# Swapping residues in a nanobody against ClpS

The target is the ATP-dependent Clp protease adapter protein ClpS, from Gammaproteobacteria.

Target sequence: MSKLKDSLLVLNQGSDVDPSQPNQDDGLLLAPDKPALKRPSMYQVVMLNDDFTPMHFVVEVLVRFFAMNEEKATQVMLAVHTQGKAVCGIYSKDIAETKVAQVNEYSAECDHPLLCELQKQD

Starting nanobody, numbered sequentially rather than by an antibody scheme: DVQLVESGGGLVQPGGSLRLSCAASGDISSIGLFGWYRQAPGKQRELVATILRNGSTNYADSVKGRFTISRDNAKNTVYLQMNSLRPEDTAVYYCNAKRLTRSLSVENYWGQGTLVTVSS

Predicted complex (target, then binder):
Amino acid sequence: MSKLKDSLLVLNQGSDVDPSQPNQDDGLLLAPDKPALKRPSMYQVVMLNDDFTPMHFVVEVLVRFFAMNEEKATQVMLAVHTQGKAVCGIYSKDIAETKVAQVNEYSAECDHPLLCELQKQD
Amino acid sequence: DVQLVESGGGLVQPGGSLRLSCAASGDISSIGLFGWYRQAPGKQRELVATILRNGSTNYADSVKGRFTISRDNAKNTVYLQMNSLRPEDTAVYYCNAKRLTRSLSVENYWGQGTLVTVSS
């Protein structure tokens, strides 16, 4: 499923009771064209490396705000340090915005320069 | 739409002091932190000090106790007081500001750099 024609994504697919099948059918095969479906864009919360925030604090943030266990949080923290950034989670826009705000505010309150940013996933 | 203008670099003897300034202008209300970076010849640019909007500071180990970052909000200026300078502090010093946009992207703004040379 990968073909969407509308303003967001092209819905593909044929189910086998495809409405495009002429004269074969059930009532569903005669349904009129459906309006374009609106699909929410998904957003990545991306954590950015800095050279000053302690590793244990990064792990704490990942556990607290992204519901990771300590093993996963450690893996993501290491990816941030080695790759410069890492995705912490993928959410709807409102949730991702809330996560960015929460992390950035908590980090500043704890005197750390740690930042997250939002990236649209497409 | 943020401009950073650095000043205060120059030639100084070991053990001397310099004060760098970074004047910020433009849309500065959404800047979350300022930083000073430096780049010595042949080396990668490194973070030296940060100051958060709430005034909290952090320093590289190599400069702790000798350098102080500070901010004058009335002048929209960030300072780096550099004391007990050593030849290894020789570098081009850059001011950085990180602005969180309304779309929650992080934009980095850089000054053009000011050269500090510590040599007898």

Every structure here is computed, and the effect of each swap is inferred from how a model rates the predicted interface, with nothing measured in the lab.

## V106→I

What does one extra carbon do at position 106 in CDR3? With V106→I, predicted affinity decreases. Like valine, isoleucine rests against the target's L48, L115 and E117, with a backbone hydrogen bond to E117. Elsewhere, the nanobody's L33 loses touch with target L115, and its L52 with target H112. The larger side chain may nudge the surrounding interface out of place.

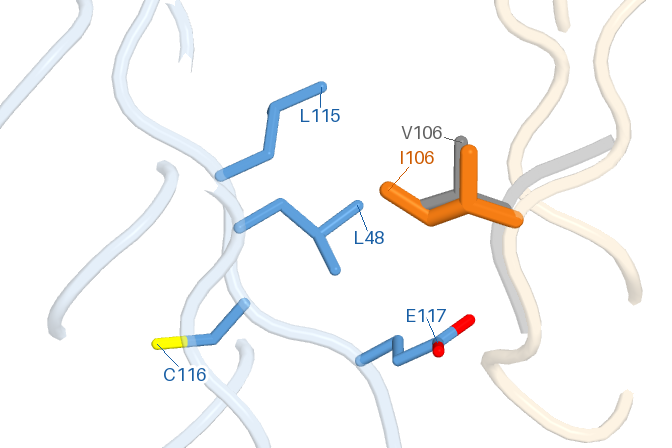
V106→I beside target L48, L115, C116 and E117, with the old side chain in gray, the new one in orange and target residues in blue. Only one of the repeated predictions is pictured each time, with dashes for its possible hydrogen bonds; the description keeps to bonds found in a majority of the models.

## S103→G

How does CDR3 respond when S103 becomes glycine? The swap is disfavored by the calculation. Serine and glycine both only graze the target's L118, so the contacts do not explain the drop. The starting design remains the parent.

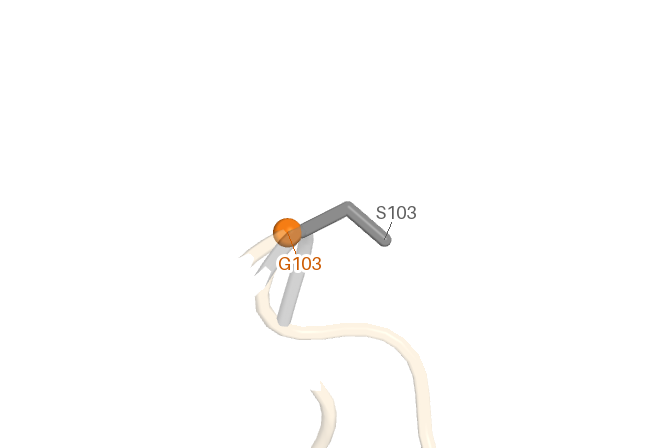
S103→G, with no target residue close enough to be drawn.

## S105→R

What happens with arginine in place of CDR3's S105? Predicted binding is improved, and this mutant becomes the parent. Serine only brushes the target's E117 and L118, whereas arginine is long enough to lie against Q119 on the same strand. Its positive charge may also suit the acidic E117 nearby, though no salt bridge appears. The gain comes even though the nanobody's L33 slips off target L115.

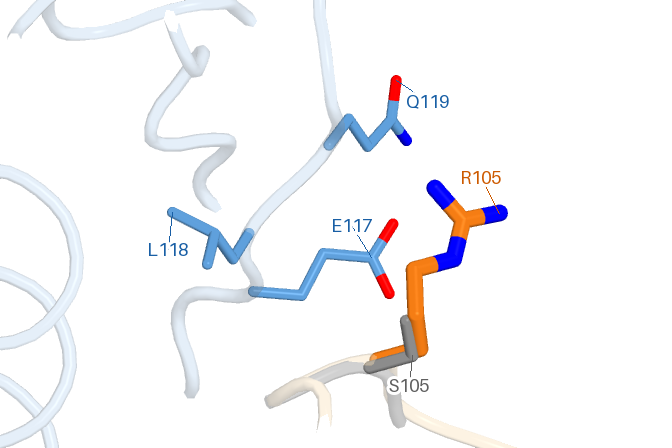
S105→R alongside target E117, L118 and Q119.

## N58→F

How does an aromatic ring fare at CDR2's N58? N58→F is expected to hurt badly. Asparagine sits against the target's F52 and hydrogen bonds to the backbone of D111. Phenylalanine touches target F52, D111, H112 and P113, but cannot make that bond. Meanwhile, the nanobody's L52 loses its packing with target A108 and D111, and its S56 with D111. The ring seems to gain its contacts at its neighbors' expense.

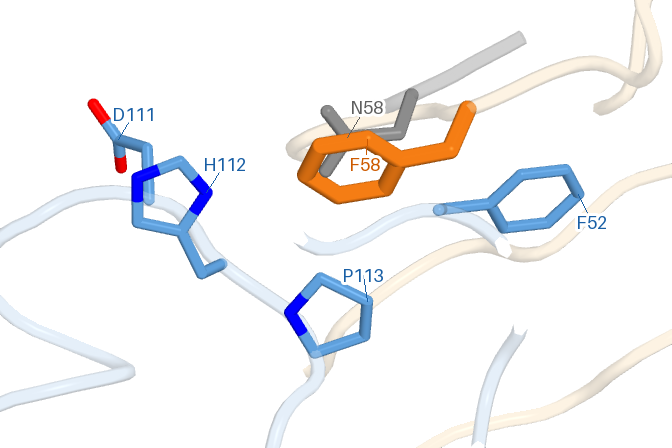
N58→F among target F52, D111, H112 and P113.

## L100→Q + V106→I

What comes of pairing L100→Q with V106→I in CDR3? Predicted affinity increases, and both swaps are carried forward. The nanobody's L100 makes only glancing contact with target N104 and C116, while glutamine's amide hydrogen bonds to that N104, on a helix. I106 keeps the contacts valine had.

The new bond is a tempting explanation, since isoleucine alone was disfavored. However, the parent has since gained R105, and glutamine is never tested alone, so the credit belongs to the pair.

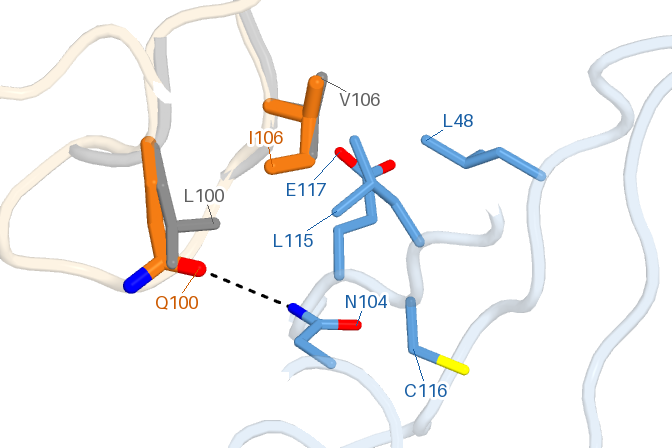
L100→Q and V106→I with target L48, N104, L115, C116 and E117.

## R105→L

What if the nanobody's R105 becomes leucine? Predicted binding is reduced. The shorter, uncharged side chain gives up the contact with target Q119 and only skims E117 and L118. The hydrogen bond from nanobody Q100 to target N104 also disappears. Hydrophobic bulk appears to be a poor substitute for reach and charge here.

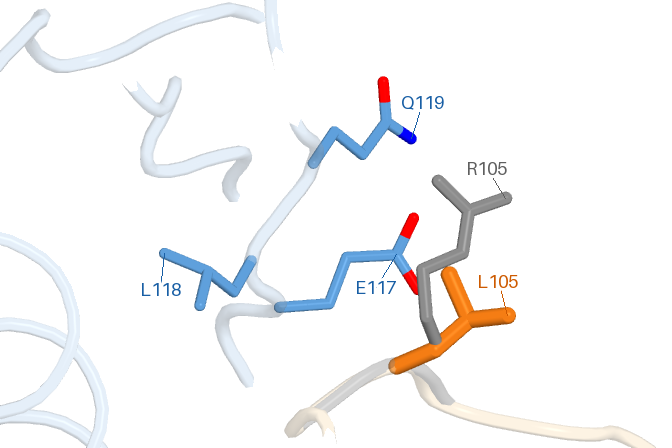
R105→L next to target E117, L118 and Q119.

## N58→S + R105→S

Where does serine at both N58 and R105 leave the nanobody? The pair is strongly disfavored by the calculation. S58 still meets the target's F52 but lacks the bond to the D111 backbone. S105 trades contact with target Q119 for a hydrogen bond to the L118 backbone. Nanobody L52 also leaves target A108, and nanobody Q100 loses its bond to target N104. With both CDR2 and CDR3 disturbed, the cost cannot be divided between the swaps.

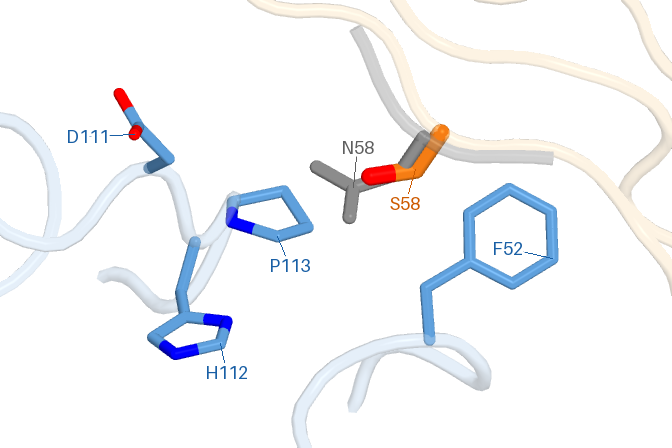
N58→S near target F52, D111, H112 and P113.

## R53→K + S56→A + S103→G

What do R53→K and S56→A in CDR2 do alongside S103→G in CDR3? Predicted binding is essentially unchanged, so the parent stays. Neither arginine nor lysine at 53 holds a steady contact, and position 103 remains at the fringe of target L118. A56 keeps serine's packing against target D111 but loses the hydrogen bond. Glycine at 103 was disfavored earlier, so its effect may depend on the surrounding sequence.

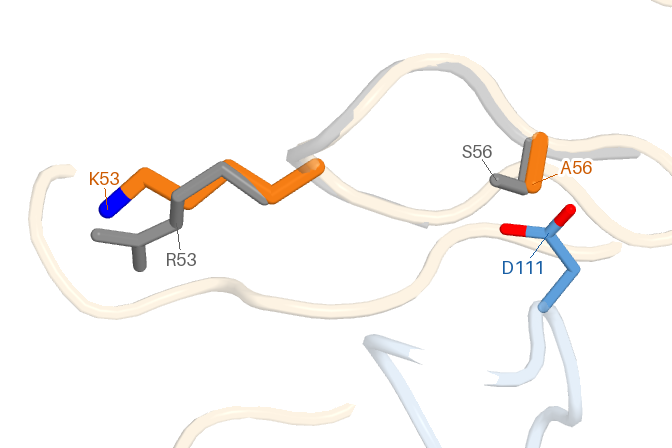
S56→A and R53→K, shown with target D111.

## S56→A

And what does S56→A do by itself? The calculation is largely indifferent, and the parent keeps its serine. Alanine again touches the target's D111, with no hydroxyl to bond to it. That bond therefore seems dispensable, perhaps because water can satisfy the aspartate about as well.

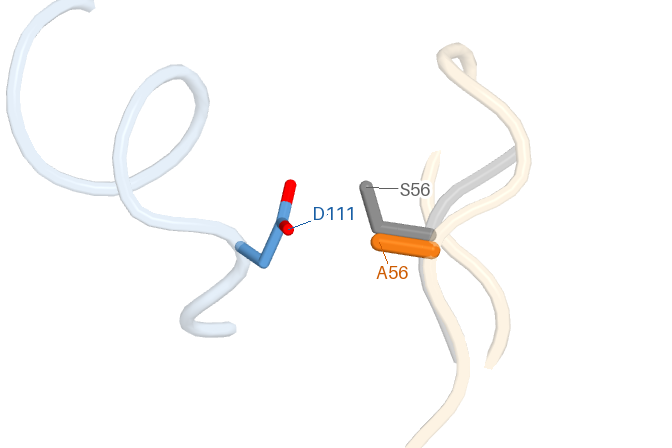
S56→A beside target D111.

## L52→K

How does lysine do in place of CDR2's L52? Predicted affinity decreases sharply. Leucine nestles among the target's A108, D111, H112 and P113, where a helix gives way to a loop. With lysine, the model cannot place the nanobody reliably, so there are no new contacts to read. A positive charge near D111 might look attractive, but this spot probably needs a compact, nonpolar side chain.

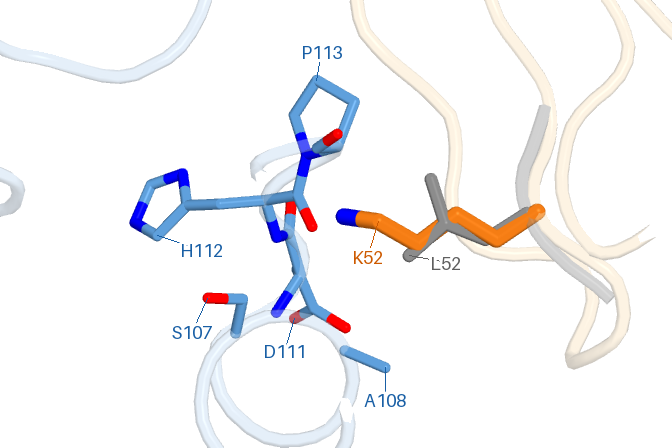
L52→K laid onto the parent's pose, with target S107, A108, D111, H112 and P113.

## S30→G + I31→V + G32→L

What follows from rewriting CDR1 with S30→G, I31→V and G32→L? The combination is expected to help, and all three swaps enter the parent. Positions 30 and 31 have no lasting contact with the target before or after. Neither does G32, but leucine there reaches target L115, and the nanobody's L33 regains its own contact with that residue.

Covering a leucine with other leucines keeps nonpolar surface away from water, a plausible source of the gain. The swaps at 30 and 31 could also contribute by reshaping the loop.

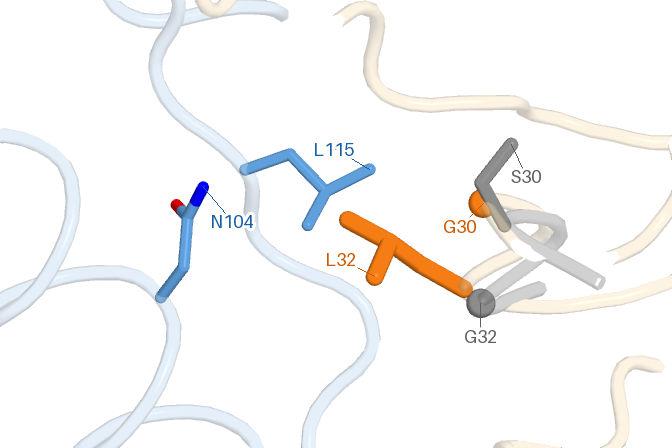
G32→L and S30→G with target N104 and L115.

## Y59→N + S103→A + R105→K

How does the nanobody take Y59→N in CDR2 with S103→A and R105→K in CDR3? Predicted affinity holds about level, and none of the swaps is kept. Position 59 stays at the margin of target F52, as does 103 at target L118. Where arginine lay against target Q119, lysine hydrogen bonds to it and forms a salt bridge with E117. This fits a preference for a long, positive side chain at 105, though the new bonds bring this mutant no net gain.

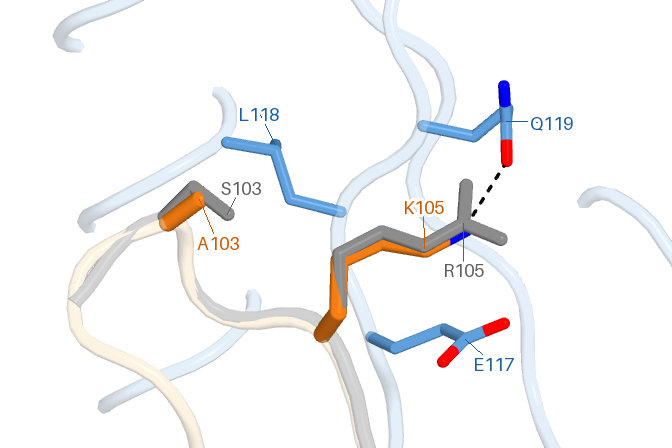
R105→K and S103→A by target E117, L118 and Q119.

## I106→H

What is the effect of histidine at the nanobody's I106? Predicted binding is greatly reduced. Isoleucine fits against the target's L48, L115 and E117, while the histidine mutant yields no trustworthy arrangement of the complex. A flat, polar ring is probably a poor match for the two target leucines.

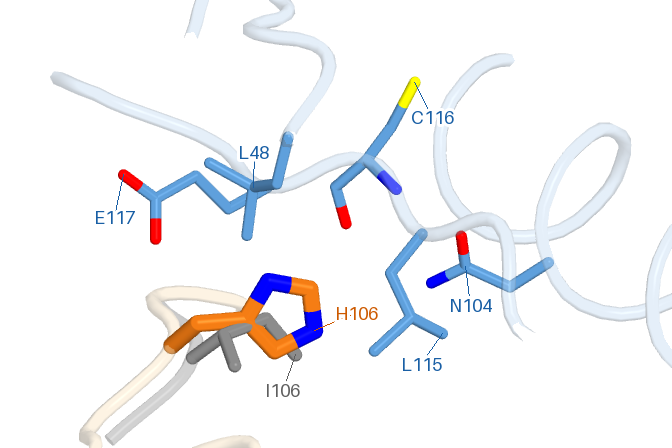
I106→H with target L48, N104, L115, C116 and E117.

## I106→L

Does it matter if I106 becomes its isomer, leucine? The calculation disfavors the swap. Leucine touches the same target residues and keeps the backbone bond to E117. Yet nanobody Q100 loses its bond to target N104, and nanobody R105 comes away from target Q119. Valine and isoleucine branch right next to the backbone, which favors an extended conformation, so leucine may hold this part of CDR3 less well.

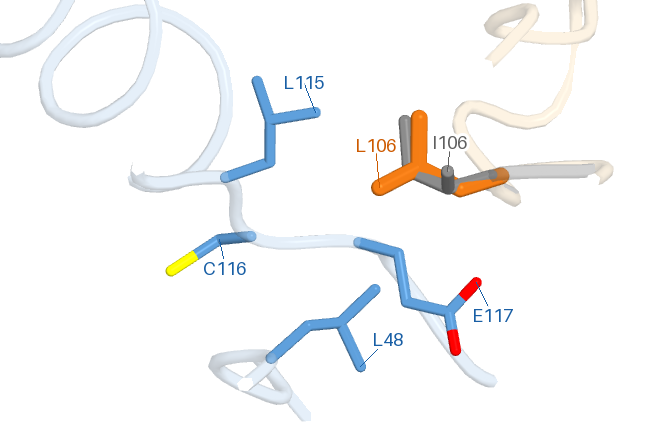
I106→L against target L48, L115, C116 and E117.

## L104→N + R105→I

What about changing two CDR3 neighbors, L104→N and R105→I? Together they are expected to hurt a great deal. The nanobody's L104 lies against target E97, V100 and L118, and its backbone pairs with that of L118. Asparagine keeps the pairing and the V100 and L118 contacts, but loses E97. I105 no longer reaches target Q119 and only brushes E117 and L118. Putting a polar group on a greasy patch and removing a charge near E117 could each be costly, and this mutant does not separate them.

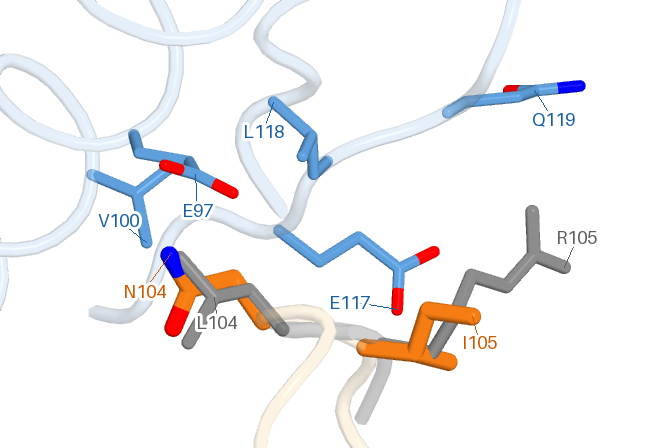
L104→N and R105→I with target E97, V100, E117, L118 and Q119.

## L33→F + S56→L

How do larger side chains fare with L33→F in CDR1 and S56→L in CDR2? Predicted affinity falls steeply. F33 meets target P113 and L115 as leucine did, while L56 touches target D111 without serine's hydrogen bond. Nanobody L52 loses contact with target A108 and D111, and nanobody N54 loses its bond to the A108 backbone. Alanine showed that the bond from 56 can be spared, so crowding by one or both new side chains is the likelier cause.

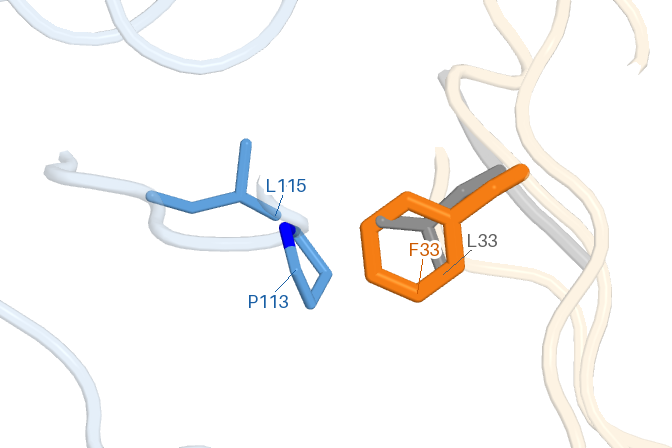
L33→F beside target P113 and L115.

## N58→I + S103→L + I106→N

What results from N58→I in CDR2 plus S103→L and I106→N in CDR3? The calculation heavily disfavors this mutant. I58 touches target F52, H112 and P113 but forfeits the bond to the D111 backbone, and L103 only grazes target L118. N106 keeps its links to target L48 and E117, but both it and nanobody L33 lose target L115. Nanobody Q100 gains a bond to the backbone of target C116, apparently too little to compensate. The losses around D111 and L115 are both suspects.

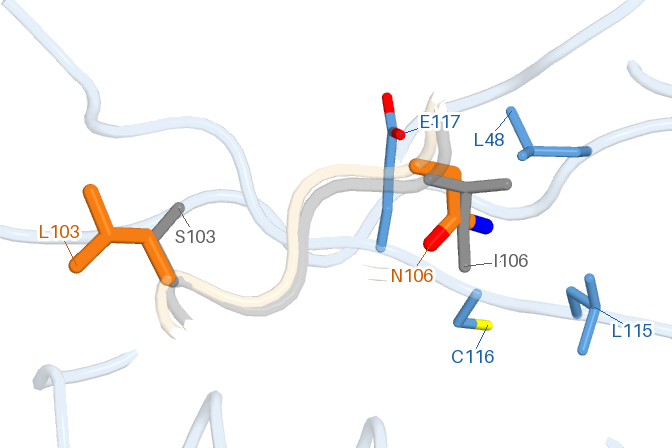
I106→N and S103→L near target L48, L115, C116 and E117.

## L52→Y

How does tyrosine compare with leucine at the nanobody's position 52? Predicted binding is much reduced. In this parent, leucine contacts the target's A108, D111 and P113, and tyrosine retains only A108. Nanobody Q100 also loses its bond to target N104. The ring seems too large to settle where leucine does, which agrees with the need for a compact side chain suggested by the lysine mutant.

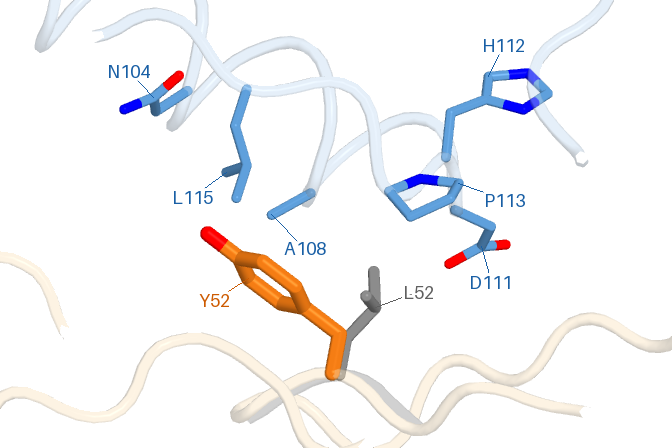
L52→Y amid target N104, A108, D111, H112, P113 and L115.

## The final design

The best design carries S30→G + I31→V + G32→L + L100→Q + S105→R + V106→I. The calculation favors it by a wide margin over the start, and its interface is predicted with confidence.

Final sequence: DVQLVESGGGLVQPGGSLRLSCAASGDISGVLLFGWYRQAPGKQRELVATILRNGSTNYADSVKGRFTISRDNAKNTVYLQMNSLRPEDTAVYYCNAKRQTRSLRIENYWGQGTLVTVSS

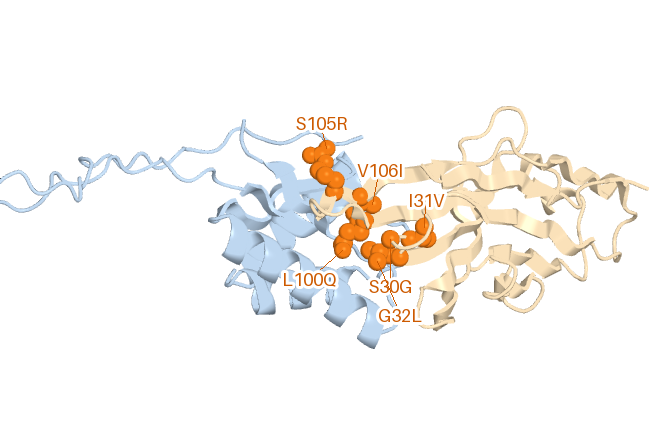
The whole final complex, with ClpS in pale blue, the nanobody in pale orange and the side chains that differ from the start as orange spheres.

## What ClpS wants from a binder

Along the target's E117–Q119 strand, the predictions favor a CDR3 that makes backbone hydrogen bonds from positions 104 and 106. In the best design, nanobody L104 covers target V100 and L118, and nanobody I106 covers target L48 and L115. Position 106 seems to suit a branched, nonpolar residue, with the choice between valine and isoleucine depending on context. Between them, 105 is best long and positive. The favored combinations also include glutamine at nanobody position 100, bonded to target N104, and leucines at 32 and 33 around target L115.

Around the target's A108–P113 stretch, the predictions favor leaving CDR2 as it starts: leucine at 52, a small residue at 56 and asparagine at 58, bonded to the D111 backbone. Nanobody N54 adds a bond to the backbone of target A108, while nanobody L47, T50, N58 and A60 surround target F52.

The calculation argues against lysine or tyrosine at nanobody position 52, replacing N58, leucine at 105, and histidine or leucine at 106. Extra contacts deserve caution too, since a bulky side chain that touches more of ClpS can still lower predicted affinity when its neighbors lose their places.